# Designing a minibinder against an ABC transporter substrate-binding protein

The target is an ABC transporter substrate-binding protein, or possibly one domain of it.

Target sequence: MWFATLLGMASPATSAANVNGAIAAVEKIHALVVAAANGPASKLAPLLERHLDLGEIARKVAGKAWDGAGESERRKFLIVLRDVMAVELDRRIRGDDRLRINEAKPLGARDVVVLTSQIRRDGSARRIDWKMRPCGASFCLFDLVGNGASLTVARRDDYAVRLKALDGSLAALTRSLRAELDGRK

Starting minibinder: MIRVGDRRVTEEELIELVREALREKYGPDFNPEIRLLYVEYKGRTIVFVFYYNEGIPFPFPLKKPYYVD

The two are predicted to dock like this:
Amino acid sequence: MWFATLLGMASPATSAANVNGAIAAVEKIHALVVAAANGPASKLAPLLERHLDLGEIARKVAGKAWDGAGESERRKFLIVLRDVMAVELDRRIRGDDRLRINEAKPLGARDVVVLTSQIRRDGSARRIDWKMRPCGASFCLFDLVGNGASLTVARRDDYAVRLKALDGSLAALTRSLRAELDGRK
Amino acid sequence: MIRVGDRRVTEEELIELVREALREKYGPDFNPEIRLLYVEYKGRTIVFVFYYNEGIPFPFPLKKPYYVD
């Protein structure tokens, strides 16, 4: 118990290193979104792939349909989900937004929440909190919280409605999301 | 035409029914953009309804699926 307590408490330097890594990852994602802001979200999506924890997002938003799907169905869903995430980020971050890091702190055992403001040209601010998880040598995004609402919770609720009508089929959900993306103008 | 329970409605009529339901729940000043999504599934076209609040899409809850006739 004594040694486990000491090992369970992160030193300030270790906690600061994890926090700084998450901040750097948020700054990278924000820069990608801003750089792509005047173009189609379809150009953003491939650039985001290595910065998203798509597996964690998929599990959260699709639940049992994800758990019960085969590898081919899962792979196709991850591709459409990446494209959905690009659209969601594009909606939240404008090309002229300045990023302000307000705070970054541990979230559970290994995650970090980075609290930010998007500062508009007129000086108004919009809060976005970024939930980040270790992924390789960096951090990957697995949720956004804005206006008190979690992106993954909102998407889970949406997909639950679709899945009920689609007999719980992840493949059918994937097709519905692709149809939605293709119908955007 | 879209089948909603025992009724058949146009796209425009469905949007107005949804808008009225949203105003009843969230107040008379709630006037979101409403969009329909048409999905082919098992030989039928299912209609899903979304509304946007500050650019974020939310599903309009359905007790039964809507279908194109």

All structures and binding changes described here are computer predictions, not experimental observations.

## Contacts from the binder's loops and strands

Step 1 makes three loop edits to the starting design, K42D, E54F and I56M, and predicted affinity is much lower. Originally, binder K42 forms a salt bridge with target D167, E54 hydrogen-bonds to target N147, and I56 packs against target R92. The variant cannot be placed reliably. Aspartate would repel D167, and phenylalanine has no hydrogen-bonding group for N147, but the edits cannot be judged separately. The starting design remains the incumbent, the best design so far.

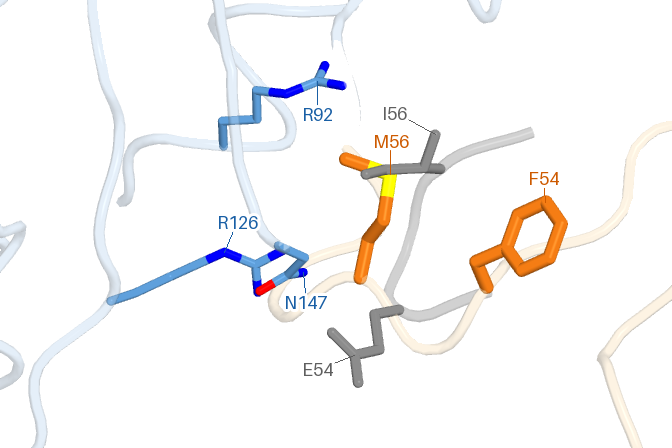
E54F and I56M, overlaid on the incumbent's pose near target R92, R126 and N147, with old side chains gray, new ones orange and target residues blue. In every panel, a dashed line is a polar contact in that particular model; some don't hold up in repeat predictions, and the text doesn't count them.

Step 2 tries Y41S, in the binder's third strand, and is predicted to be harmful. The tyrosine rests against target L166, D167 and A172, and hydrogen-bonds to D167 and the backbone of L166. Serine keeps a hydroxyl but probably lacks the reach and surface to do the same. No dependable pose emerges, and Y41 stays.

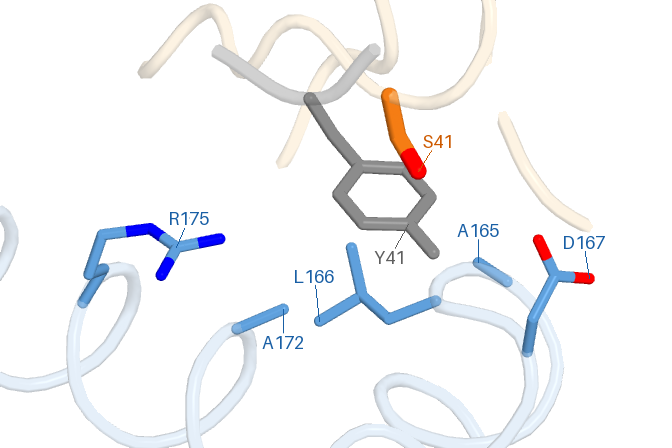
Y41S beside target L166, D167 and A172.

With L37G in step 3, predicted affinity is again lower. This leucine, on the same strand, packs against A179 and E180 of a target helix. The variant's position is uncertain, but glycine offers no side chain to pack and tends to destabilize strands. Either effect could explain the loss, and the leucine is retained.

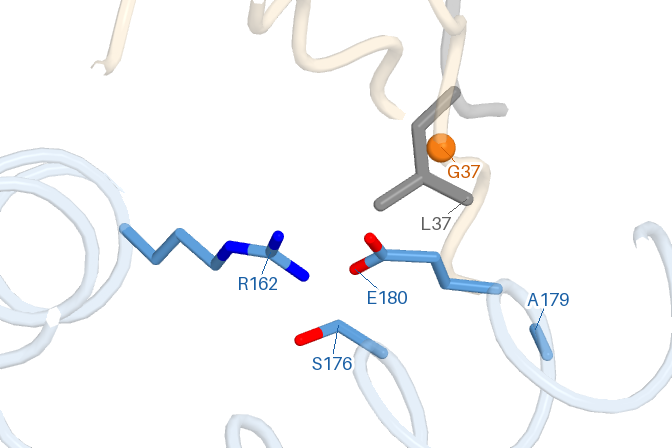
L37G near target S176, A179 and E180.

Step 4 combines K42R, F48Y and I56F, and predicted affinity is lower. Arginine preserves the charge that pairs with target D167. Tyrosine adds a polar hydroxyl to the fourth-strand ring that lies on target R162, A165 and L166, while phenylalanine puts more bulk beside target R92. With no trustworthy pose, the cause is unresolved, and the set is dropped.

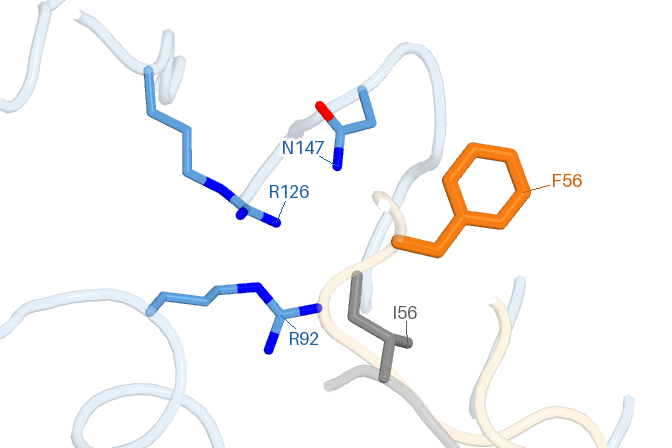
I56F, overlaid on the incumbent's pose near target R92, R126 and N147.

Together, Y38H, I46L and P65S are predicted to be very harmful in step 5. Binder Y38 has no lasting contact with the target, I46 only grazes target A165 and L166, and the loop residue P65 just reaches A165. Such light contacts do not explain why the variant has no reliable pose; an effect on the binder's own shape is possible. The starting design stands.

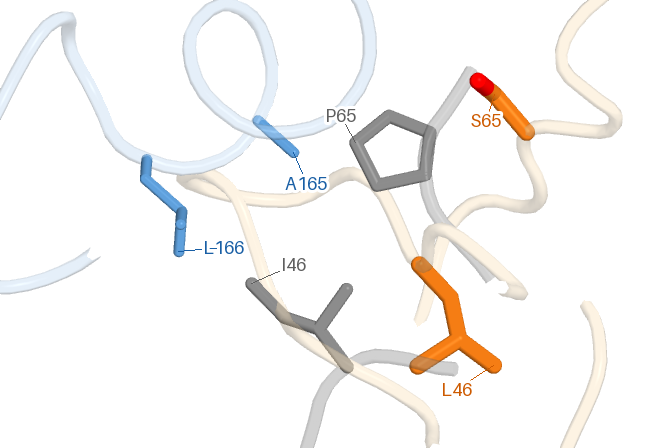
I46L and P65S, overlaid on the incumbent's pose beside target A165 and L166.

## The binder loop near target R91 and R126

Step 6 introduces G55E, and predicted affinity is much higher. The glycine sits in a loop at the fringe of target R91, whereas the glutamate lightly touches target R126. An acid suits these basic surroundings, although no salt bridge appears.

The larger changes occur elsewhere. Binder F58 now packs against target R92 and A149, and binder F48 gains target V161. Meanwhile, binder E54 loses its hydrogen bond to target N147, and P59 no longer packs on target D158 and V161. Replacing a flexible glycine may reseat the loop and the adjoining fifth strand. This variant becomes the incumbent.

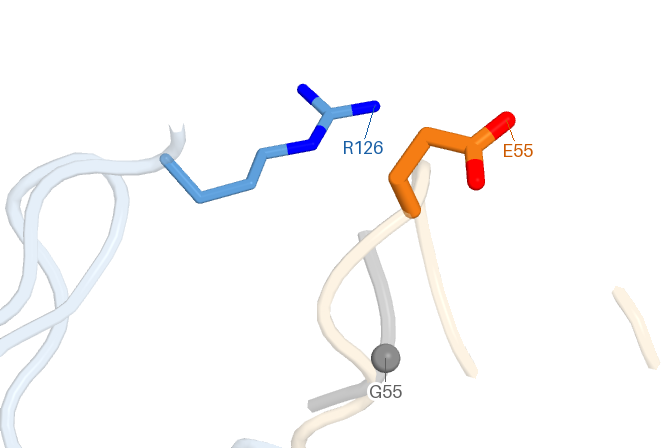
G55E near target R126, with the earlier binder overlaid on the variant's pose.

## Around target A165, L166 and D167

In step 7, Y41H, I46M and P57D give lower predicted affinity. Histidine still packs on target L166 and hydrogen-bonds to D167, but loses the bond to the L166 backbone and the packing on D167 and A172. Binder M46 and P65 now pack on target A165, with M46 also covering L166. In the fifth strand, D57 keeps the proline's backbone hydrogen bond to target R92 and adds a salt bridge to target R126. The losses at position 41 may outweigh these additions, though the step cannot establish that. None of the edits is kept.

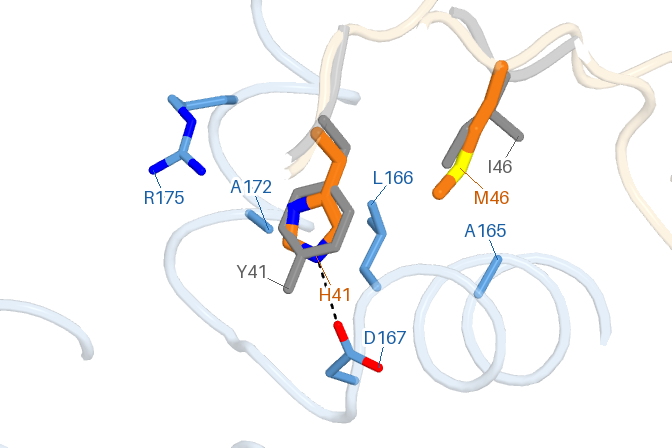
Y41H and I46M among target A165, L166, D167 and A172.

Step 8, Y41N alone, is predicted to be very harmful. Asparagine can form hydrogen bonds, but it is short and has no ring to spread across target L166, D167 and A172. The variant has no dependable pose. As with serine, polarity alone seems a poor substitute for tyrosine, which stays.

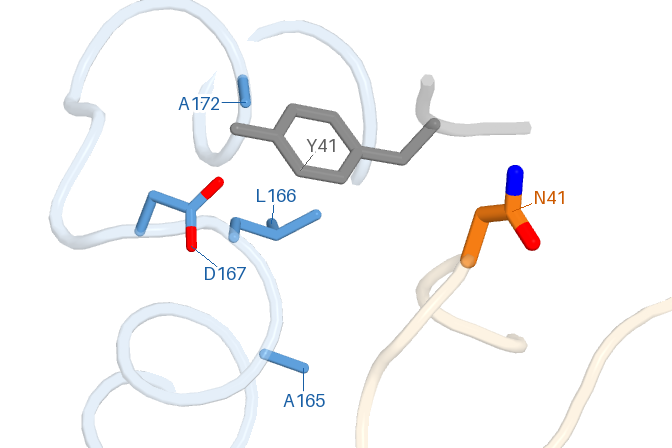
Y41N, overlaid on the incumbent's pose beside target L166, D167 and A172.

Y38R leaves predicted affinity about the same in step 9. Neither residue holds a steady contact with the target. Side chains alternate sides along a strand, so position 38 probably points away from the surface that binder L37 and V39 engage. The incumbent is unchanged.

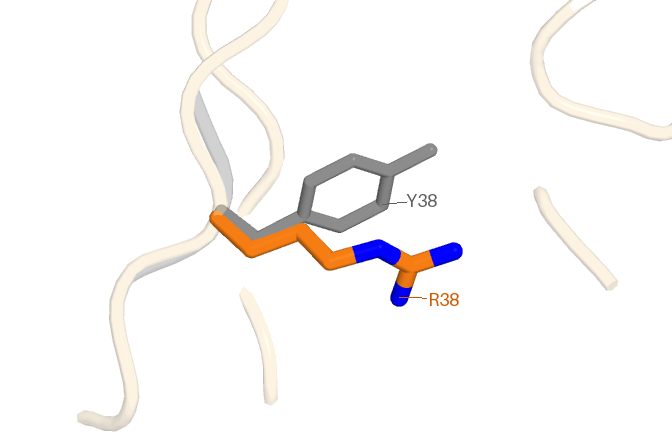
Y38R, with no target residue close enough to be drawn.

Step 10 tests I46L by itself, and predicted affinity is lower. Both side chains only brush target A165 and L166, and binder P65 even gains packing on A165, so the contacts do not account for the result. Isoleucine's branching close to the backbone may suit the fourth strand better. I46 is retained.

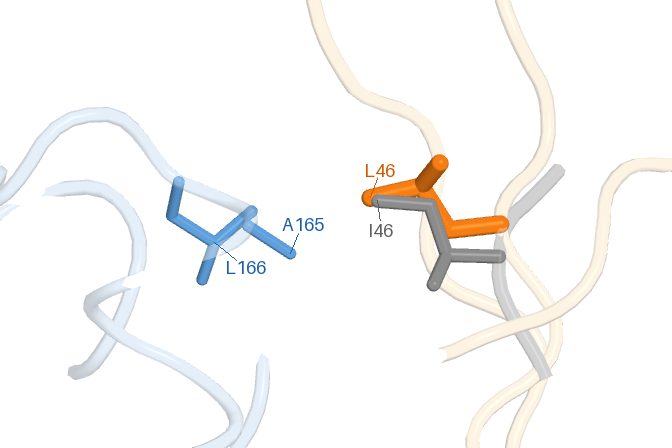
I46L next to target A165 and L166.

The three conservative edits of step 11, V39L, E55D and L62I, are predicted to be harmful as a group. In the third strand, leucine keeps the valine's packing on target S176 and also reaches target L166, while binder F48 trades target V161 for L166. The shorter D55 still grazes target R126 and now N147 too. Loop position 62 remains in light contact with V161. The shift of F48 may matter, but no single cause is isolated, and the incumbent holds.

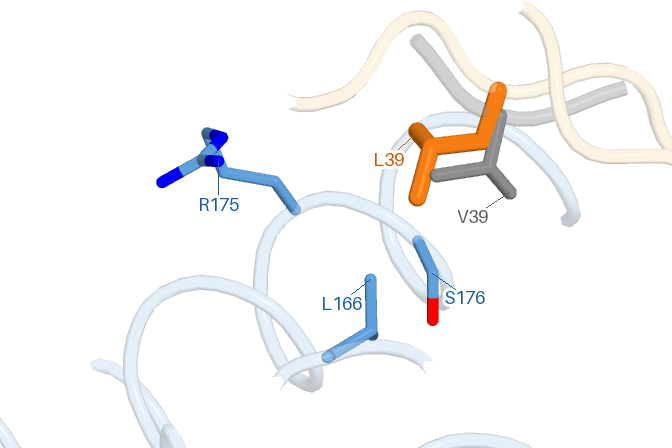
V39L near target L166, R175 and S176.

Predicted affinity is also lower for Y67F in step 12. Removing the hydroxyl from this loop residue ends its faint contact with target A165, while binder F58 picks up packing on target L144. These small changes offer no clear explanation, and the tyrosine stays.

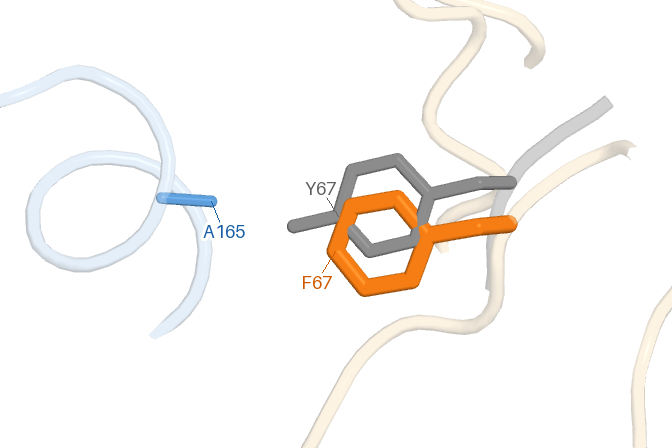
Y67F near target A165.

Step 13 makes the edit Y41D, and predicted affinity is much lower. The variant cannot be placed with any certainty. Aspartate gives up the ring that covers target L166 and A172, and would bring a negative charge close to target D167. Repulsion may contribute, but uncharged serine and asparagine are also predicted to be harmful, so lost size and reach are the likelier common cause. Y41 remains.

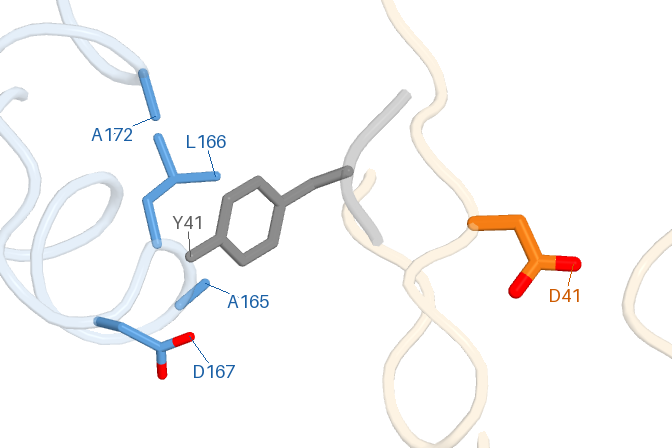
Y41D, overlaid on the incumbent's pose beside target L166, D167 and A172.

## Along the target helix from D157 to A165

F50W, in step 14, is predicted to be harmless, with no clear gain. The phenylalanine, in the fourth strand, packs on target D158 and R162. Tryptophan keeps the D158 packing, adds a hydrogen bond to that residue, and exchanges R162 for target E180. Binder F58 also loses its packing on target A154. The gains and losses appear to cancel, so F50 is kept.

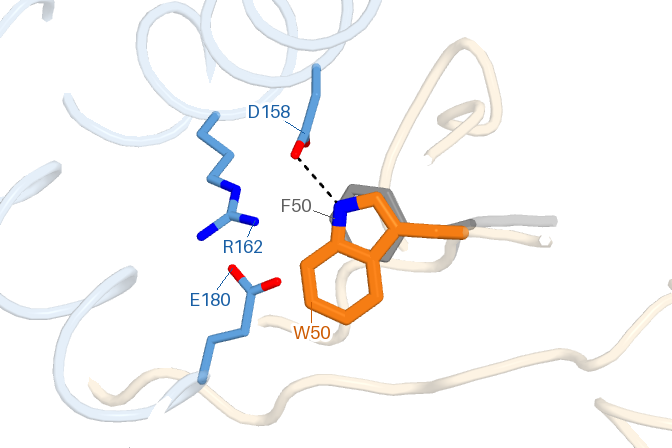
F50W among target D158, R162 and E180.

Step 15 brings together F48I, Y52D and P61M, and is predicted to be very harmful. In the incumbent, F48 covers target V161, R162 and A165, Y52 lies against target R91, and the fifth-strand P61 packs on target D157, D158 and V161. The edits remove two aromatic rings and a rigid proline. Aspartate could in principle pair with R91, but no reliable pose supports that. Lost packing is a plausible cause, and all three edits are discarded.

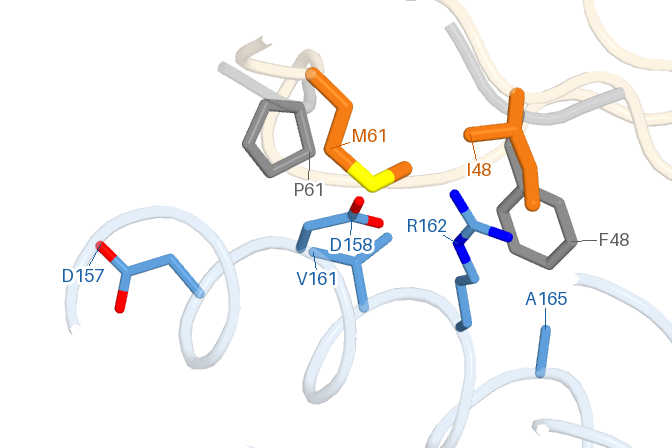
P61M and F48I along target D157, D158, V161, R162 and A165.

For R35K, F50Q and P61V in step 16, predicted affinity is essentially unchanged. Binder R35, in the third strand, just touches target R184, and lysine puts a like charge close to it. Glutamine replaces the ring's packing on target D158 and R162 with a hydrogen bond to target E180. Valine retains the proline's contacts with target D158 and V161 but not D157. Position 50 seems adaptable, although the edits could offset one another. None is carried forward.

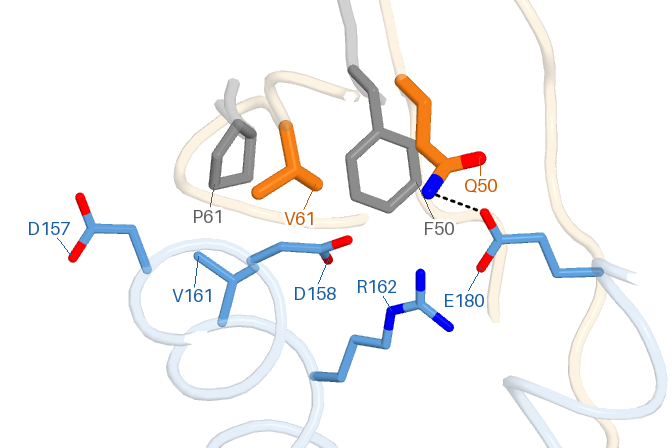
P61V and F50Q near target D158, V161, R162 and E180.

Step 17 applies F48Y, L62F and K64S, and predicted affinity is much lower. Tyrosine still packs on target V161 and R162 and hydrogen-bonds to the R162 backbone, but loses target A165. In the loop, F62 gives up the leucine's slight contact with V161, while S64 brushes it as lysine does. Binder P57 gains target A149, and F58 swaps target A154 for L144. F48Y also appears in step 4, which casts suspicion on the hydroxyl, but it is never tested alone. The incumbent is retained.

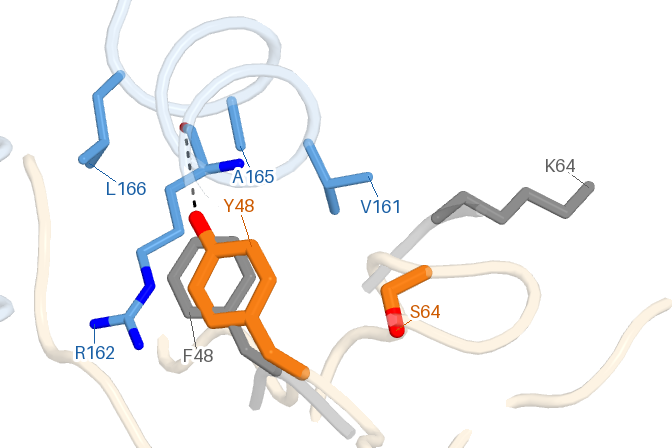
F48Y and K64S beside target V161, R162, A165 and L166.

## The binder's fifth strand and target R91, R92 and R126

Step 18 combines F30Y, P57D and P59W, and predicted affinity is much higher. D57 preserves the backbone hydrogen bond to target R92, packs against that residue, and forms salt bridges with target R91 and R126. Loop position 30 has no steady target contact before or after. P59 skims target E88, A154, R155 and D158, whereas W59 holds no lasting contact. Nearby, binder I56 gains target A149, and F58 moves from target R92, A149 and L151 onto R155.

An acid among arginines is the most evident explanation. However, P57D is also part of the unfavorable step 7, where it pairs with R126 but not R91, and the other two edits may help position the strand. The credit belongs to the set, which becomes the incumbent.

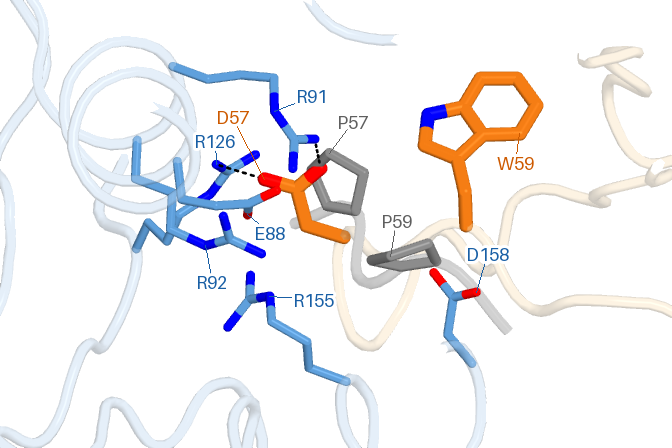
P57D and P59W near target R91, R92, R126, R155 and D158.

## What the target asks of a binder

The best design overall carries F30Y, G55E, P57D and P59W. Its modelled interface is well defined, and its predicted affinity is much higher than that of the starting design.

Final minibinder: MIRVGDRRVTEEELIELVREALREKYGPDYNPEIRLLYVEYKGRTIVFVFYYNEEIDFWFPLKKPYYVD

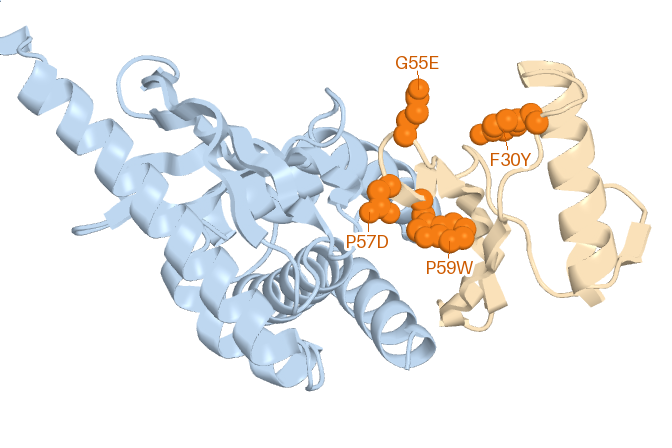
The final complex, with the target pale blue, the binder pale orange and the side chains that differ from the start as orange spheres.

The predictions favor tyrosine at binder position 41, where it both packs and hydrogen-bonds around target L166 and D167, with K42 supplying a positive partner for D167. Along the target's helices, the favored design presents mostly nonpolar side chains: L37 on E180, V39 on S176, F48 on V161, R162 and A165, F58 and F60 on A154, and P61 on D158 and V161. Binder position 50 appears more tolerant, as does the noncontacting position 38.

Near target R91, R92 and R126, the predictions favor acidic residues. Glutamate at binder position 55, whose backbone hydrogen-bonds to target N147 in the final design, is predicted to be helpful in its own right. Aspartate at 57 supplies the salt bridges, but is favored only as tested, alongside Y30 and W59.

The predictions argue against short polar or acidic residues at binder position 41, glycine at 37, and even the mild edits I46L and Y67F. Replacing F48 or K42 is suspect, though only on evidence from combined edits. An added contact is not enough by itself, since several variants gain packing or a hydrogen bond and still have lower predicted affinity.